Side-chain swaps in a minibinder against a DUF3304 protein

The target is a DUF3304 domain-containing protein from Xanthomonadales.

Target sequence: MLGLLASFAIATTGGCMAHTLTVDVVVFNYTPKALADIWVQDHYVGGFVQEYGPGGTGGGIYCCIEVKPGPTHVRWEYDRSPSDTRPDELFKRDVIGVIPKPHGAYKYLGVHIYPDDHVEFTLSRDIPDEKKERRCTDGECS

Starting binder: MRLSASARPKDGYIIASIRDKNGKVIDTITVKKNDDDTWHIYLTLIDPDTGKPVDVEVIIIVKNGKPYAKVEPL

Modelled complex:
Amino acid sequence: MLGLLASFAIATTGGCMAHTLTVDVVVFNYTPKALADIWVQDHYVGGFVQEYGPGGTGGGIYCCIEVKPGPTHVRWEYDRSPSDTRPDELFKRDVIGVIPKPHGAYKYLGVHIYPDDHVEFTLSRDIPDEKKERRCTDGECS
Amino acid sequence: MRLSASARPKDGYIIASIRDKNGKVIDTITVKKNDDDTWHIYLTLIDPDTGKPVDVEVIIIVKNGKPYAKVEPL
């Protein structure tokens, strides 16, 4: 019914559909080290995410940020004891992940951080589920 | 605002921890598990960035038996 407005923007090849997404963020930390301070596309999304263990990960939701789909920086700092005086640079990570374009309703951006420091994103309408650990746990791989 | 929340289960309860940007727990909320999947808790905290009171809503959500928490300014 709003074809007048929508047809101007949606169907044209000249129209950029890379618009911002307003999302809640869930960070999944699959590493053996706790994360302090996490940023996605320069937005702060959490101040502490416990190391991966038997209780799993992903129990926190940060509301909310506006992000654009596509390649983006994810930054975090690994947590350390107060007595650890090594340079901050040893604990900081800045990696590129790819925020997918939405293909349906969405509310949540899942940020999945792996032990080799790569990052994967999910977009979902419902709270994202923890992914299977890709490390060899329970003797299921190599 | 640089607060975060997370939830964990404990003995028929859900414990939600609210942390500042450094990971320090500045408040906790305990709710008893029941048939509800969502709790809305309203409280006043000291905003760690400004040092001033801020009214917040903490939302605890259970999905597939796993609890989650978030904190939002009002």

All structures and outcomes here were predicted by computation, and none was measured in the lab.

1. Y68->W changed a tyrosine on binder strand 6 that lay against target G58, G59, I61 and I127. It scored level with the template (the best design so far, here the starting binder) and was not kept. Tryptophan also reached target V26, F28 and G60. Elsewhere, binder K21 engaged target Y44 while binder R2 and E72 lost their contacts, so gains and losses may have cancelled.

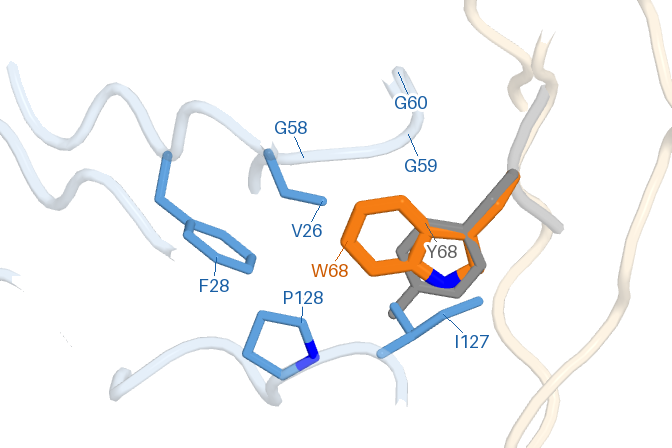
Y68->W, with the old side chain gray, the new one orange and target residues blue, including V26, F28 and I127. Only one of the repeated predictions is pictured each time, with dashes for its possible hydrogen bonds; the description keeps to bonds found in a majority of the models.

2. P67->S replaced a strand 6 proline that only grazed target G59. The variant scored below the template. It could not be placed reliably on the target; perhaps the rigid proline had helped hold the strand in shape.

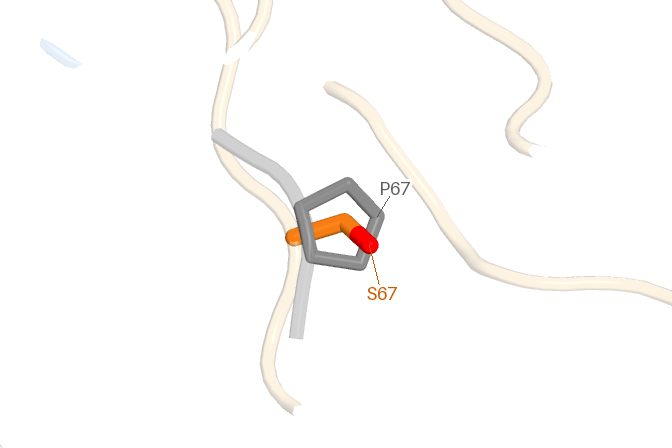
P67->S, with no target residue near enough to be drawn.

3. K70->H swapped a strand 6 lysine that formed a salt bridge with target D24, leaned on target I61 and sat near the like charge of target K107. This was predicted to be harmful. No dependable binding mode emerged, but histidine, shorter and mostly neutral, would probably pair poorly with the aspartate.

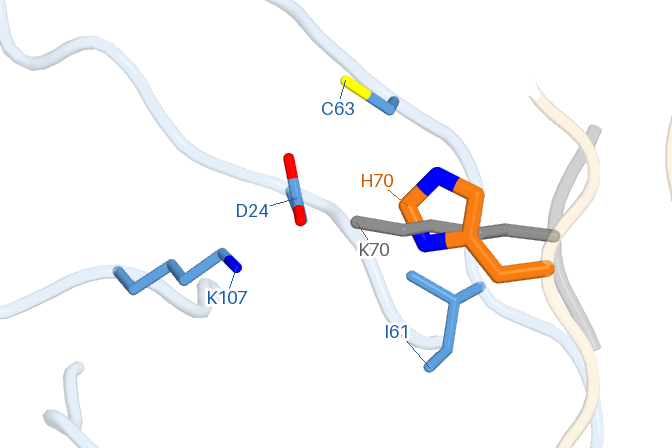
K70->H beside target D24, I61, C63 and K107.

4. K21->M altered a loop lysine in faint contact with target D37, Y44 and G47. It scored above the template and was carried forward. Methionine settled against target Y44, whose aromatic ring likely suited a flexible, nonpolar chain better than a charged one.

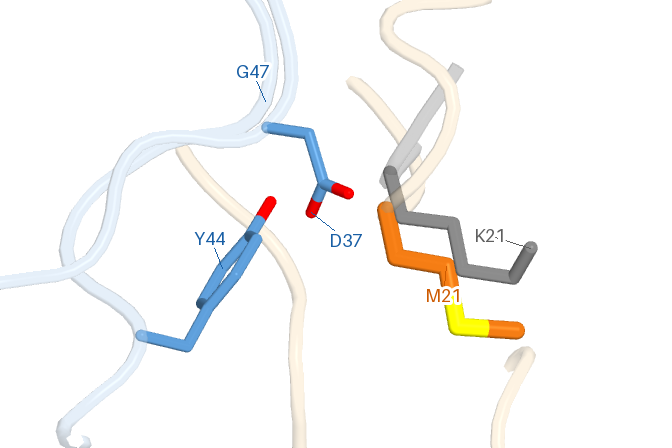
K21->M with target D37, Y44 and G47.

5. A69->P changed a strand 6 alanine whose backbone was hydrogen-bonded to those of target G59 and I61. The swap was predicted to be damaging. Proline touched target G60 and kept the I61 bond, but both it and binder A7 lacked the earlier bonds to target G59. Proline has no amide hydrogen to donate, which probably disrupted the backbone pairing.

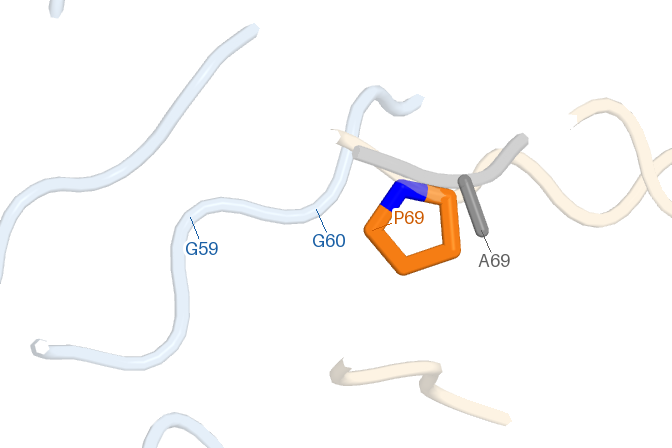
A69->P next to target G59 and G60.

6. K66->L removed a strand 6 lysine that hydrogen-bonded to the backbone of target T57 and formed a salt bridge with target E130. The result scored below the template. Leucine merely brushed target G55 and E130, and a new hydrogen bond from binder N64 to target D129 apparently could not make up for the missing amine.

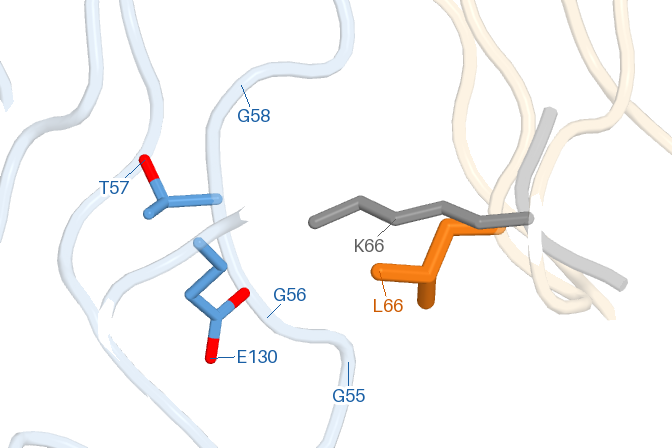
K66->L near target G55 through G58 and E130.

7. K63->R replaced a strand 5 lysine that rested on target I127, hydrogen-bonded to its backbone and formed a salt bridge with target D129. It was predicted to be harmful. Arginine stayed against I127 but made neither polar interaction, suggesting that the size and geometry of the charged group mattered here.

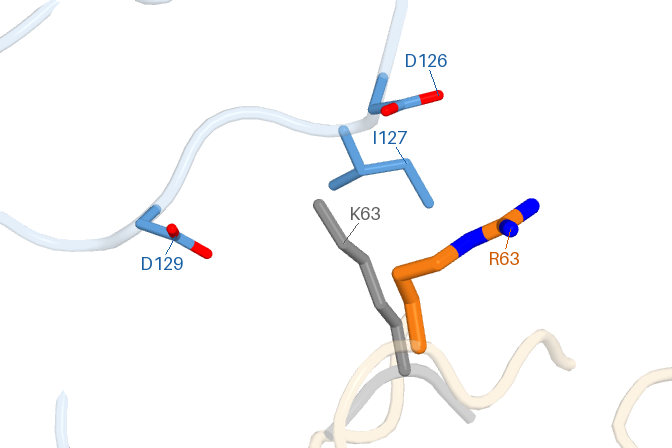
K63->R with target D126, I127 and D129.

8. Y68->W was tried again, now alongside binder M21, on the tyrosine that contacted target G58, G59, I61 and I127. This time it scored above the template and was kept. The larger ring again added target V26, F28 and G60, plausibly burying more nonpolar surface, and binder K66 came against target G58. Unlike in trial 1, no contacts were lost elsewhere, which may explain the difference.

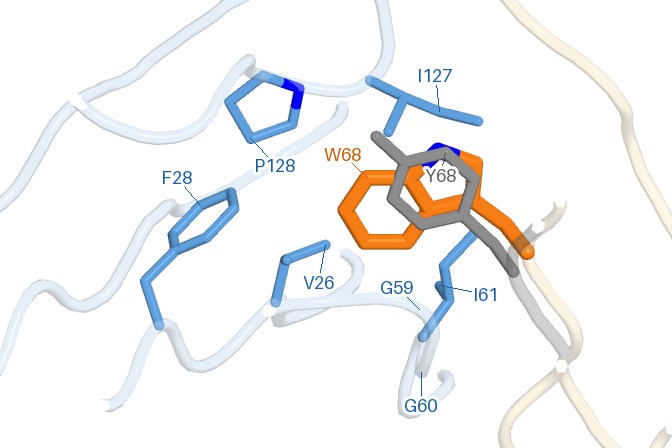
Y68->W among target V26, F28, I61 and I127.

9. W68->N put a small polar residue where tryptophan had covered target V26, F28, G58 through I61, and I127. It scored far below the template. Asparagine retained only target G59, I61 and I127, and binder E72 left target C63. Most likely the hydrophobic patch was left poorly filled.

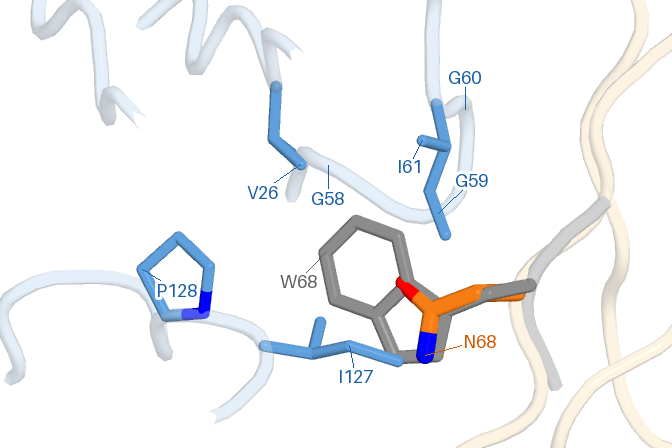
W68->N with target V26, G58 through I61, I127 and P128.

10. K66->H exchanged the lysine that bonded to the backbone of target T57 and now also lay on target G58. This was predicted to be very damaging. The binder's placement was too uncertain to read contacts from, though histidine may have been too short to make that bond.

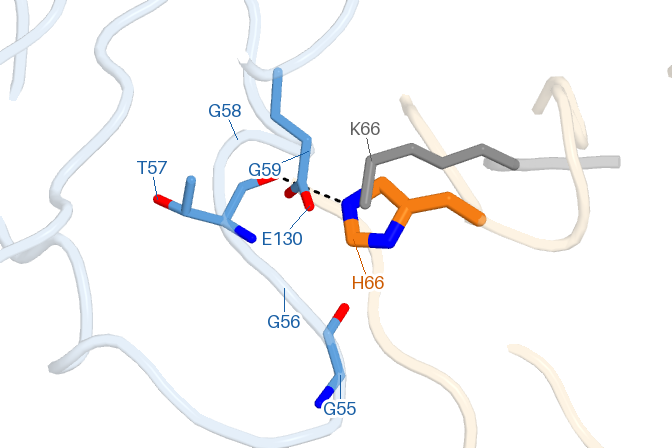
K66->H beside target G55 through G59 and E130.

11. K63->I put a branched hydrocarbon in place of the lysine that engaged target I127 and D129. The variant scored far below the template. No trustworthy complex was obtained. Isoleucine's side chain can form neither a hydrogen bond nor a salt bridge, a likely cause.

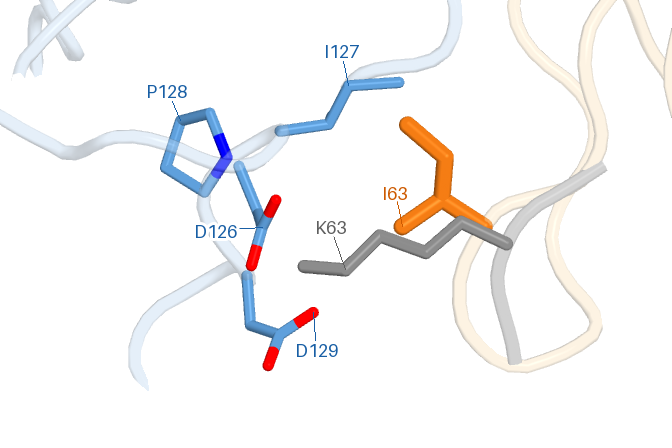
K63->I laid onto the earlier design's pose, with target D126 through D129.

12. N22->G removed the side chain of a loop asparagine that just skimmed target G47. Predicted to be advantageous, the swap joined M21 and W68 in the template. The glycine backbone hydrogen-bonded to target D37, binder M21 spread onto target D37 and W39, and binder S4 bonded to the backbone of target G47. Glycine's wider range of backbone angles probably let the loop sit closer.

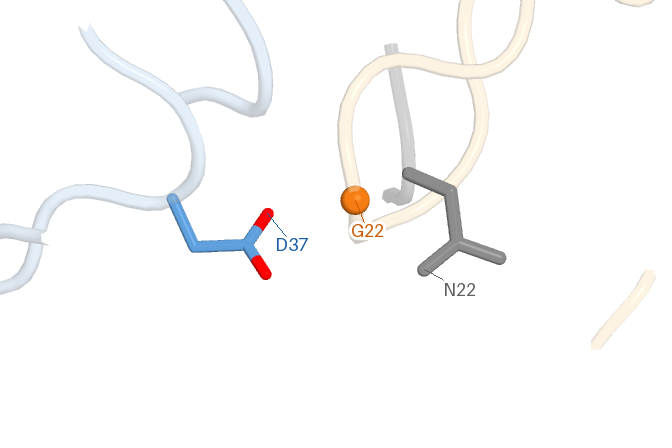
N22->G with target D37.

13. K70->M replaced the lysine that paired with target D24 and lay along target I61 and C63, close to target K107. It was predicted to be strongly harmful. The modelled complex was unreliable, so new contacts could not be assigned. Since methionine is similar in length but uncharged, this and trial 3 suggest that the salt bridge outweighed any repulsion from K107.

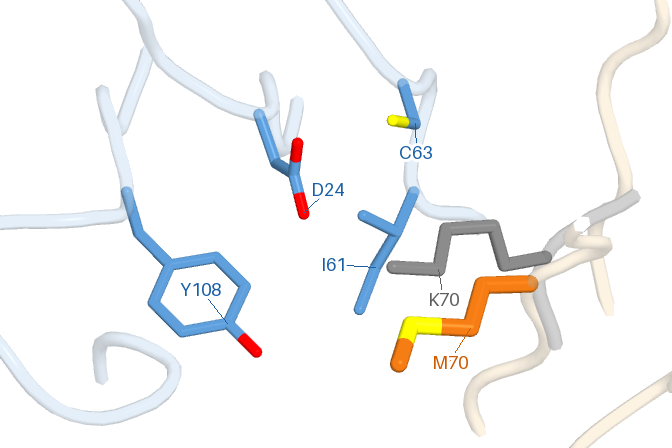
K70->M near target D24, I61, C63 and Y108.

14. S6->N enlarged a strand 1 serine in marginal contact with target G59 and G60. The swap was predicted to be harmless, but brought no clear gain and was not kept. Asparagine pressed closer to both glycines. That may have been offset in the loop, where binder M21 lost target D37 and binder G23 lost a backbone hydrogen bond with target G47.

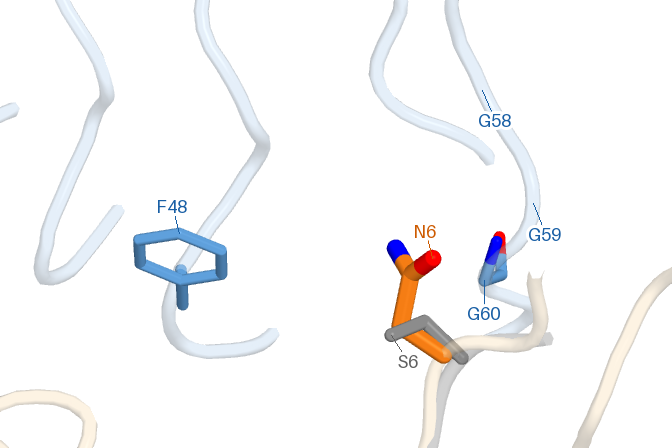
S6->N with target F48 and G58 through G60.

15. E72->L changed a strand 6 glutamate that rested against target C63. It was predicted to be tolerated, scoring about even, and the template stayed unchanged. Leucine made the same contact, so the charge seemed to matter little.

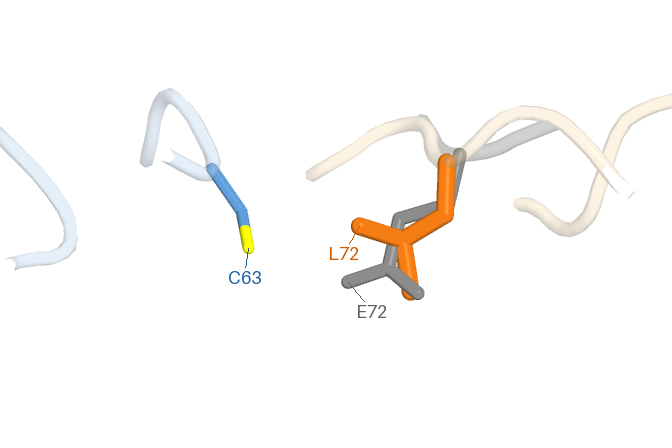
E72->L next to target C63.

16. K66->H was repeated with binder G22 in place, again removing the lysine that met target T57 and G58. It scored far below the template. Histidine only grazed target G55, T57, G58 and G59 and made no bond to the T57 backbone. Leucine had lacked that bond too, which points to it as the lysine's main contribution.

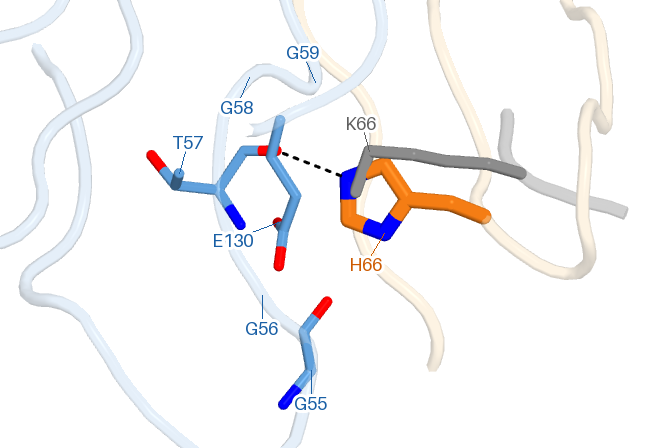
K66->H with target G55 through G59 and E130.

The best design overall came from trial 12 and carried K21->M/N22->G/Y68->W. It scored far above the starting binder, and its interface was predicted with confidence.

Final binder: MRLSASARPKDGYIIASIRDMGGKVIDTITVKKNDDDTWHIYLTLIDPDTGKPVDVEVIIIVKNGKPWAKVEPL

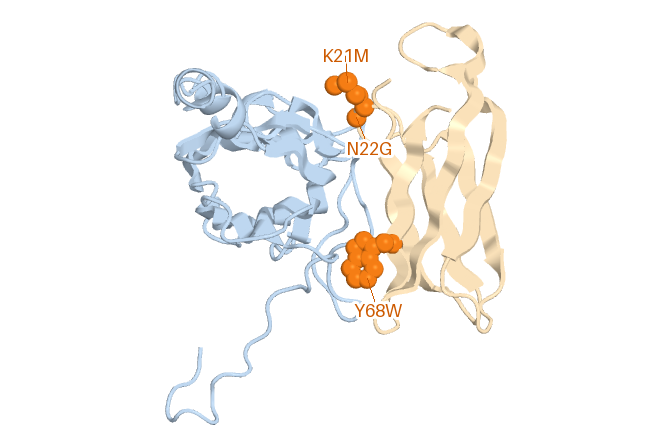
The final complex, with the target pale blue, the binder pale orange and the changes K21->M/N22->G/Y68->W as orange spheres.

For this target, the predictions favor backbone pairing with its glycine-rich loop: binder A7 with target G59, and binder A69 with target G59 and I61. Next to that pairing, they favor a large aromatic at binder position 68, against target I61 and I127. Tryptophan did best once binder M21 was present, although its contacts with target V26 and F28 did not persist in the final model. In the binder loop facing target D37, W39 and Y44, they favor a nonpolar methionine at 21 followed by glycine at 22.

The predictions also favor keeping the binder's lysines: K63 and K66 for the backbones of target I127 and T57, respectively, and K70 for target D24. Every replacement tried at those positions scored below the template, even arginine at 63. Other binder swaps to avoid are proline at 69, serine in place of P67 and a small polar residue at 68. Binder positions 6 and 72 looked more permissive, though each was tested with only one swap.